Fitting a nanobody to a lysine-rich site on a PIN domain

The site considered here, on a PIN domain-containing protein, poses a problem of mixed chemistry. Its helices and loops present phenylalanine, methionine and proline, which suit nonpolar packing, alongside glycines that offer little but backbone. Among them lie several lysines, whose charges are costly to take out of water. A binder has to cover the nonpolar surface while leaving the charged and polar groups paired or solvated.

The target sequence, possibly one domain of the full protein, is: MDNRVFLDTNYFIDAIHRKPEKNILEALIGYAAYVSPISVPIYCYLFKIEVPNDNLSIQIEKFRFVDLTREILEKAVSGPTKDLEDNIQLHSAAEAECDYFLTNDEELLKMKFFGKTKIASKLSDNYS

The starting binder is a nanobody (VHH) of 112 residues: EVQLVESGGGLVQAGGSLRLSCVASGITKNGYMDAWYRQPPGNERDWVATINDNETYYADSVKGRFTVSRDNAKNTLYLQMNSLEPEDTATYYCWDPRRSIWGQGTLVTVSS

Here is the predicted structure of the unmutated complex.
Amino acid sequence: MDNRVFLDTNYFIDAIHRKPEKNILEALIGYAAYVSPISVPIYCYLFKIEVPNDNLSIQIEKFRFVDLTREILEKAVSGPTKDLEDNIQLHSAAEAECDYFLTNDEELLKMKFFGKTKIASKLSDNYS
Amino acid sequence: EVQLVESGGGLVQAGGSLRLSCVASGITKNGYMDAWYRQPPGNERDWVATINDNETYYADSVKGRFTVSRDNAKNTLYLQMNSLEPEDTATYYCWDPRRSIWGQGTLVTVSS
Repeated sequence: MDNRVFLDTNYFIDAIHRKPEKNILEALIGYAAYVSPISVPIYCYLFKIEVPNDNLSIQIEKFRFVDLTREILEKAVSGPTKDLEDNIQLHSAAEAECDYFLTNDEELLKMKFFGKTKIASKLSDNYS
Repeated sequence: EVQLVESGGGLVQAGGSLRLSCVASGITKNGYMDAWYRQPPGNERDWVATINDNETYYADSVKGRFTVSRDNAKNTLYLQMNSLEPEDTATYYCWDPRRSIWGQGTLVTVSS
């Protein structure tokens, strides 16, 4: 029913902070947008965002979060890539049954799919 | 538990062909293996090919030479490897993304 999209950490950061000119949030209108909880502390570490933070709270509300369970972590440790963070996010997208996994990571893009989730750099059906 | 077992590897001369199989087994026969990877000696495990329903995708290094296919009735994933080159020497693994499990691997050695 819903078109579900998962954003990797960099795509999430681009959406809420780094790349406002790409209008990523506007392109997500009509989709259920998912992220991993790990993306938030990574963002805060990279950009020295301190908490409490009202703007961060507002941005978080725009997304659905896939709980980082022990099961997801155990799967991520096993693969398929050498990068645990990428694996956590791929398995999170699959757990949430996302149709798309949005990333600009060229190595992930070469894989084309993770299970039924398509790995893409943009949503093909969206003009905005 | 589901186990993935690859077979069909071996020693072959350059220009030759091999067909790899990966069979899913266990109480449930719902194998979701959809991809082949390979690990050359002393190197990282690299993606080779993926099948998604009727669509197939390949790493540039194998495009045109390798063909991935799946027989759901037999719960088996295949990799047909033609025009083999010494650079194709590796242990080949099948991958089930849903269960996050690998097969045991099957060694392919291509001699020049």

All structures and binding effects described here are predicted by computation, and none is measured experimentally. Numbering is sequential along each chain and follows no antibody scheme.

In the starting model, the binder's framework residues Y37 and W102 lie against target P80, E44 forms a salt bridge with target K82, and W47 covers target K110 and M111. In CDR2, N52 and Y57 meet target F113. CDR3 reaches from target K75 and H91 to F114 and G115. Each round is compared with the parent sequence, the best design up to that point.

1. The substitution S100→E, in CDR3, is predicted to weaken binding greatly. The parent's serine rests against target K75 and hydrogen-bonds to that residue's backbone and to target H91. The glutamate variant has no reliable modelled pose, so its contacts are unknown. Despite the nearby lysine, the position may be too confined for a longer, charged side chain.

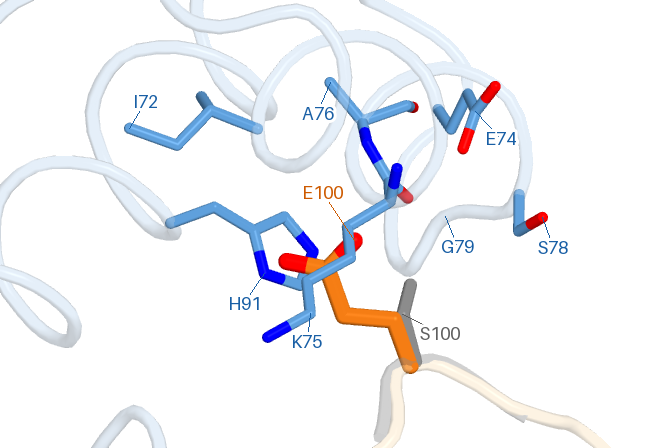
S100→E laid onto the parent's pose, with the old side chain gray, the new one orange, and target residues including K75, S78 and H91 blue. In every panel, a dashed line is a polar contact in that particular model; some don't hold up in repeat predictions, and the text doesn't count them.

2. With S100→A, the nanobody is predicted to bind better. Alanine gives up both hydrogen bonds but still touches target K75, and binder W95 gains contacts with target S78 and H91. A plausible reading is that removing the hydroxyl lets the tryptophan settle more closely, which outweighs the lost bonds. This variant becomes the parent sequence.

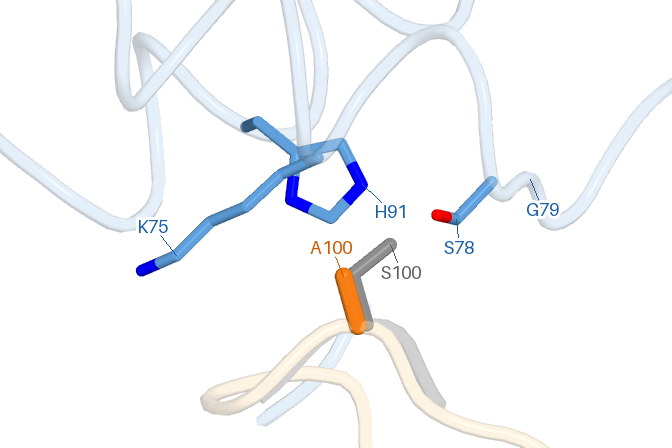
S100→A beside target K75, S78, G79 and H91.

3. For D34→A/R98→K, the predicted effect is strongly negative. In CDR3, lysine preserves the arginine's hydrogen bond to target K75, which is made through the binder's backbone. In CDR1, alanine loses the aspartate's glancing contact with target G115, and a salt bridge between binder D53 and target K116 also disappears. Removing an acid near this lysine may be costly, but the two substitutions cannot be separated.

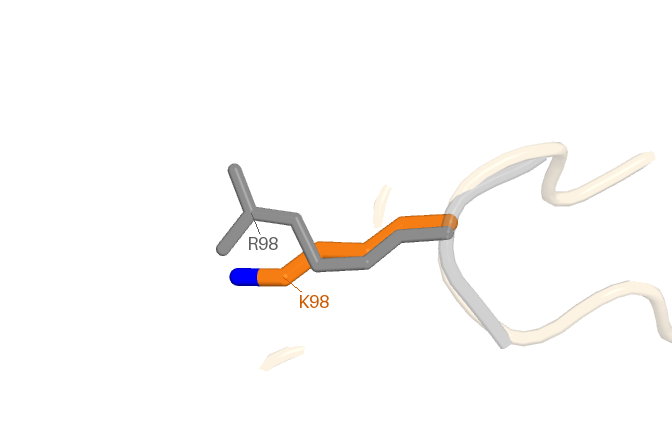
R98→K, with no target residue near enough to be drawn.

4. On its own, D34→E is predicted to weaken binding. Glutamate keeps the charge and lies more fully against target G115, which aspartate only grazes. The added contact does not explain the loss, although the result suggests that side-chain length matters here.

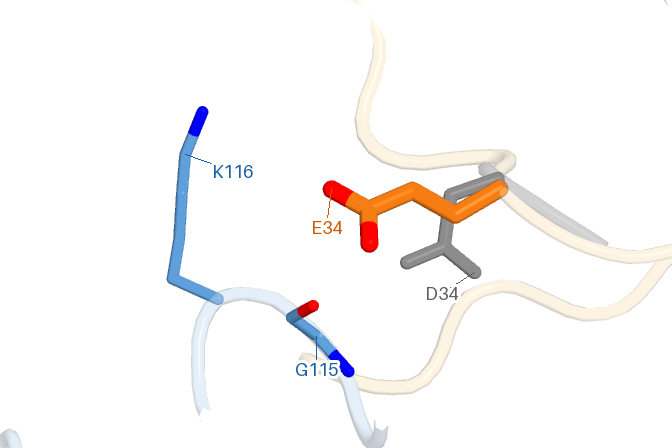
D34→E near target G115 and K116.

5. The CDR3 pair W95→L/R98→Q is predicted to be severely damaging. In the parent, the tryptophan spreads over target S78, G79, P80 and H91, while the arginine bonds to target K75 through its own backbone. The variant cannot be placed with confidence. Loss of the broad ring is the likelier cause, since glutamine retains the same backbone groups, but this round does not isolate it.

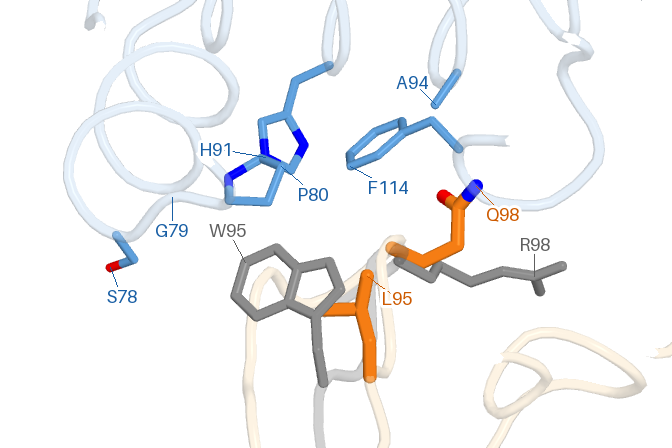
W95→L/R98→Q with target residues including S78, P80, H91 and F114.

6. The single substitution W95→I is predicted to weaken binding sharply. Again no dependable pose emerges, and this time position 95 alone is responsible. Isoleucine is hydrophobic, but its short, branched shape probably cannot replace a flat ring across target S78, G79, P80 and H91.

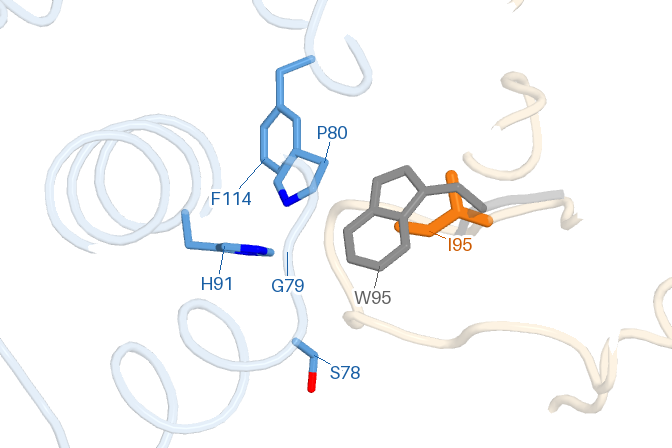
W95→I among target S78, G79, P80, H91 and F114.

7. The D34→G/R99→N variant is predicted to bind much worse. Glycine loses the faint contact with target G115, while asparagine in CDR3 brushes target K75 just as arginine does. These small differences do not account for the outcome. Greater flexibility around the glycine is one possible contributor.

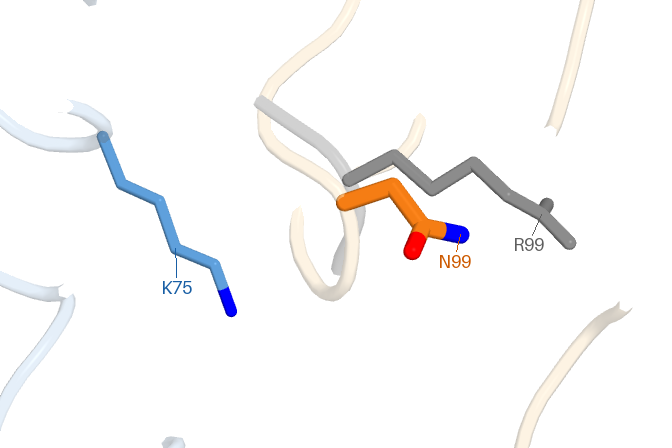
R99→N next to target K75.

8. Combining CDR1 and CDR2 substitutions in D34→Y/T50→S has a large negative predicted effect. The light contacts of binder D34 with target G115, and of binder T50 with target M111 and F113, both lapse. Binder M33 now meets target G115, but binder D53 loses its salt bridge to target K116. Either substitution could be disturbing the fit against this target loop.

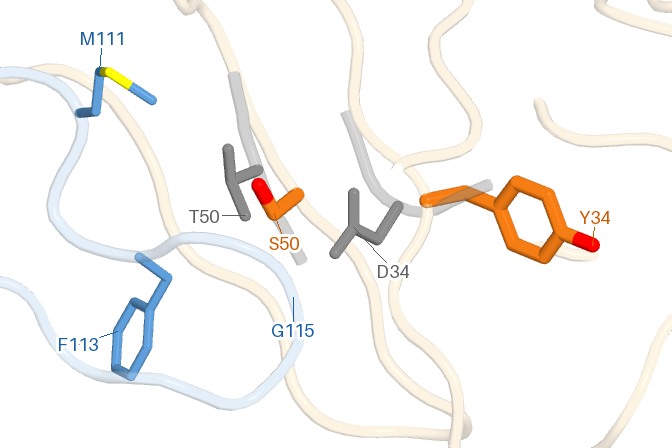
D34→Y/T50→S with target M111, F113 and G115.

9. W95→Y is predicted to be tolerated, with binding essentially unchanged. Tyrosine keeps the contact with target P80, gives up target S78 and G79, reaches target F114 and hydrogen-bonds to target H91. Set beside the leucine and isoleucine variants, this suggests that an aromatic ring is what the position needs. The parent sequence retains tryptophan.

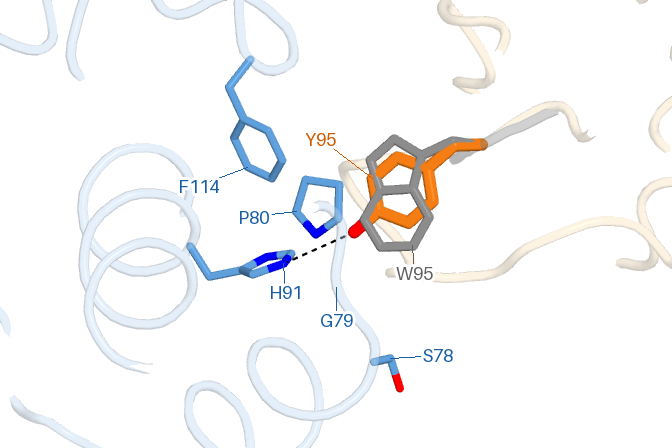
W95→Y among target S78, G79, P80, H91 and F114.

10. In CDR2, N52→W is predicted to weaken binding. Asparagine lies against target F113, and tryptophan extends that contact to target G115 and K116. However, binder D53 loses its salt bridge to target K116, and binder W95 parts from target H91. The bulky ring appears to gain local contact at the expense of the fit elsewhere.

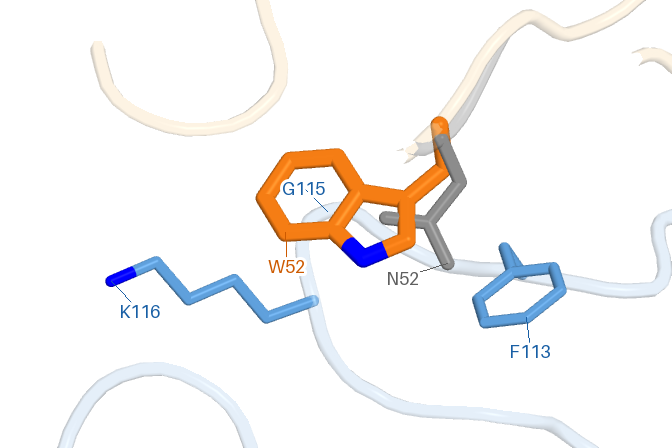
N52→W beside target F113, G115 and K116.

11. The predicted effect of Y57→I/R99→K is neutral. Isoleucine meets target K112 and F113 as tyrosine does, and binder position 99 still only skims target K75. Binder E55 gains a salt bridge to target K112 and a contact with target F113, with no evident net benefit. Position 57 seems not to require a ring, but neither substitution is carried forward.

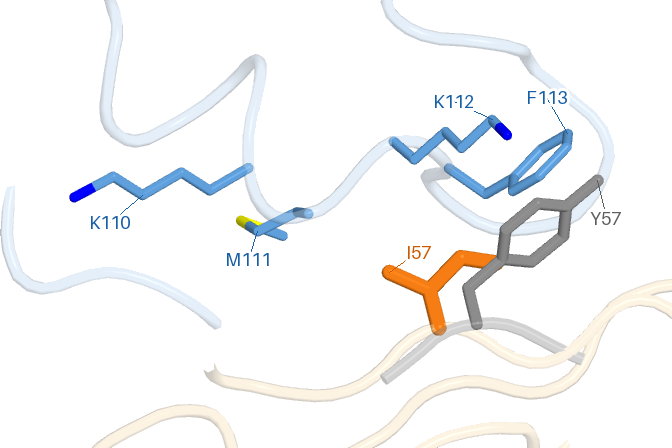
Y57→I with target K110, M111, K112 and F113.

12. Y32→E/T56→P, in CDR1 and CDR2, is predicted to strengthen binding. Neither position touches the target consistently before or after, so direct contacts offer no explanation. Glutamate might complement the site's positive charge from a distance, and proline might stiffen CDR2, but neither can be credited separately. Both enter the parent sequence.

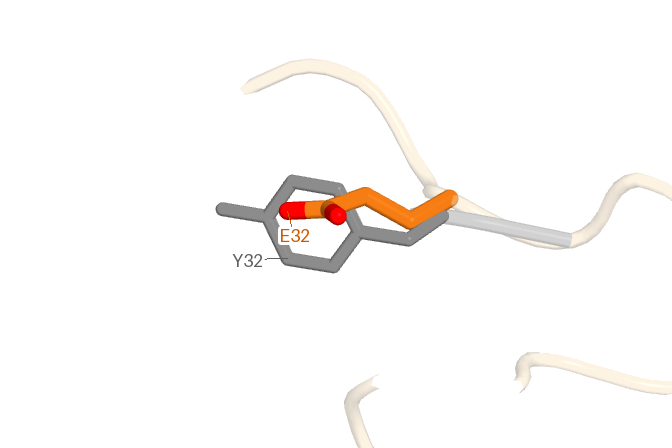
Y32→E, with no target residue close enough to appear.

13. With N52→R/Y57→I, the nanobody is predicted to bind far worse. Arginine keeps the contact with target F113, reaches target K116 and hydrogen-bonds to its backbone, while isoleucine stays against target K112 and F113. Binder K63 also comes close to target K112, so two positive side chains now approach target lysines, and repulsion may outweigh the new bond. Round 11 makes the arginine the stronger suspect, though on a different background.

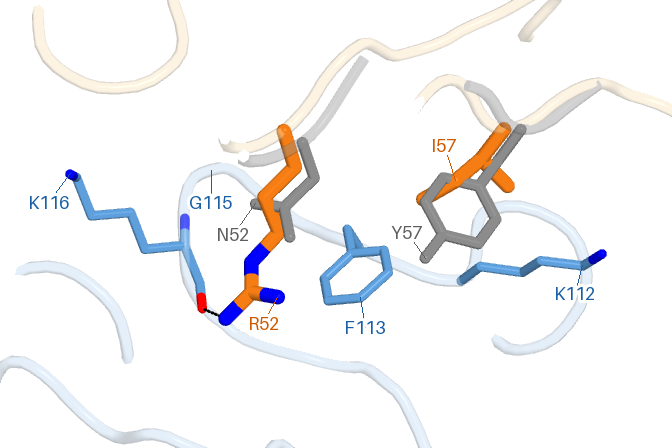
N52→R/Y57→I near target K112, F113, G115 and K116.

14. D34→A/P97→F is predicted to be damaging. In CDR3, phenylalanine keeps the proline's contacts with target F114 and G115 and adds target A94. Meanwhile, binder position 34 no longer touches target G115, and binder W95 loses target H91. The losses may outweigh the added packing, but the paired result leaves each substitution's share unknown.

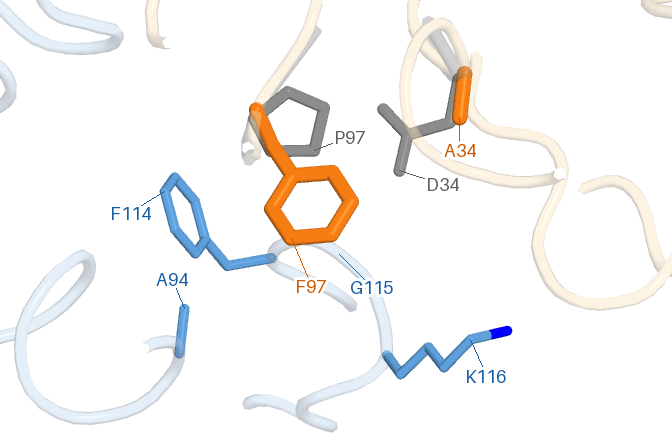
D34→A/P97→F with target A94, F114, G115 and K116.

15. For N52→D/Y57→V, the predicted effect is negative. Aspartate still meets target F113 and valine still meets target K112 and F113, but binder W95 loses its contact with target H91. A change in CDR2 may therefore shift how CDR3 sits. An extra acid near the target's lysines is no guarantee of a predicted gain.

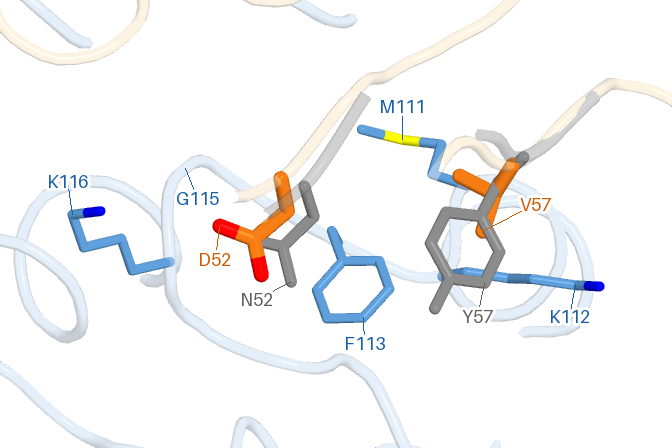
N52→D/Y57→V beside target residues including K112, F113 and K116.

16. P97→W is predicted to be advantageous. Tryptophan retains the contacts with target F114 and G115 and extends to target A94, while binder W95 stays against target H91. The broader nonpolar coverage seems to outweigh a new approach of like charges, binder R98 and target K116. Phenylalanine reaches the same residues in round 14, so that result may reflect the accompanying D34→A or a difference between the rings. W97 joins the parent sequence.

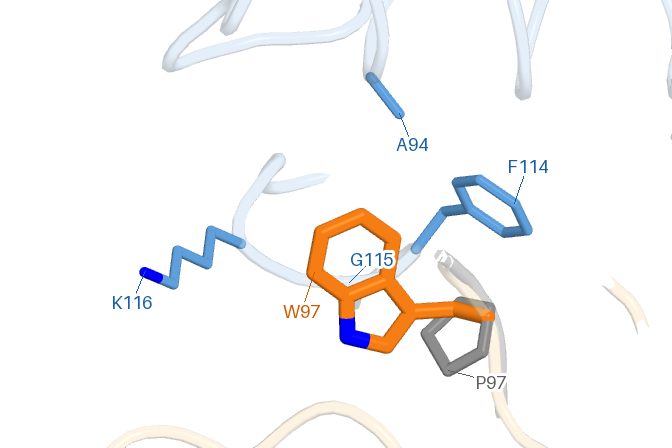
P97→W with target A94, F114, G115 and K116.

17. Repeated on this parent, D34→E is predicted to weaken binding. Where aspartate scarcely reaches target G115, glutamate presses against it and hydrogen-bonds to its backbone. As in round 4, more contact accompanies a poorer prediction, perhaps because the longer side chain pays a cost in strain or desolvation.

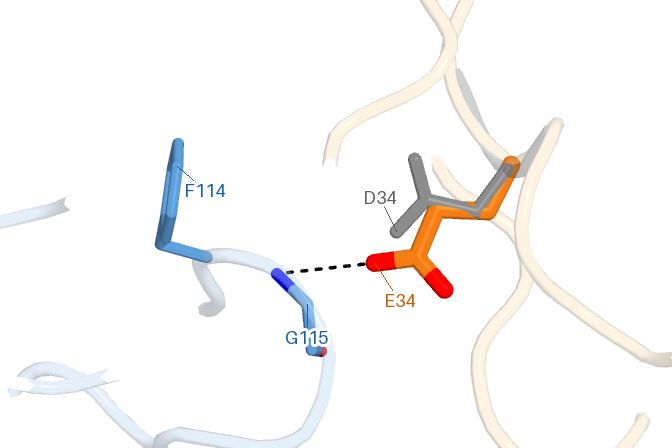
D34→E near target F114 and G115.

18. The W95→I/A100→K variant is predicted to bind much worse. In the parent, W95 covers target S78, G79, P80 and H91 and A100 touches target K75, whereas the variant yields no trustworthy pose. W95→I is enough to produce such a result in round 6. A long, positive side chain beside target K75 may add to the harm, but that is not isolated here.

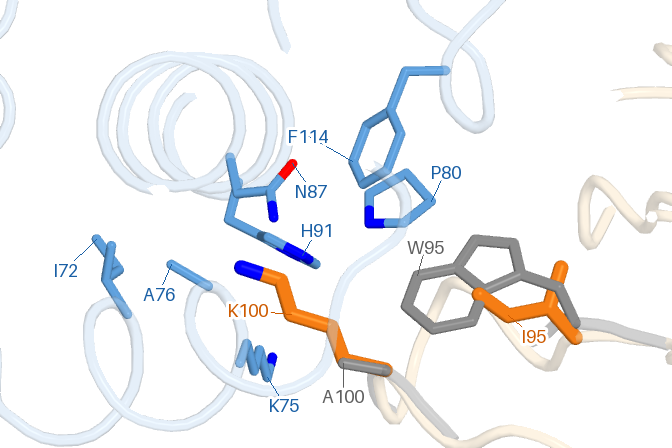
W95→I/A100→K laid onto the parent's pose, with target residues including K75, P80 and H91.

The best design is that of round 16, which carries Y32→E/T56→P/P97→W/S100→A. It is predicted to bind far better than the starting nanobody, and its interface is modelled with confidence.

Its sequence is: EVQLVESGGGLVQAGGSLRLSCVASGITKNGEMDAWYRQPPGNERDWVATINDNEPYYADSVKGRFTVSRDNAKNTLYLQMNSLEPEDTATYYCWDWRRAIWGQGTLVTVSS

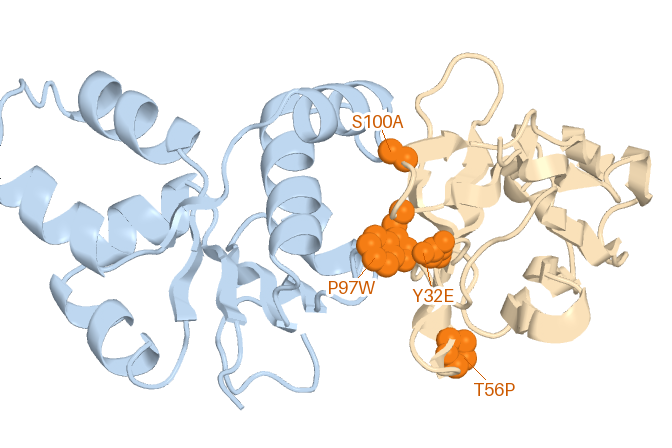
The whole final complex, with the target pale blue, the binder pale orange, and side chains that differ from the start shown as orange spheres.

Against this target, the predictions favor a CDR3 with two aromatic side chains and one small one: tryptophan or tyrosine at 95 over target P80 and H91, tryptophan at 97 across target A94, F114 and G115, and alanine at 100 beside target K75. The binder's framework residues Y37, W47 and W102, with the salt bridge from E44 to target K82, also carry the modelled interface, although none is varied. Along the target loop from K112 to K116, the predictions favor keeping binder D34 and N52, with tyrosine or perhaps isoleucine at 57. Binder E32 and P56 are favored as a pair, despite making no steady contact. The changes to avoid are an aliphatic residue at 95, glutamate at 100, replacement of D34, bulk at 52 and, more tentatively, added positive charge near the target's lysines.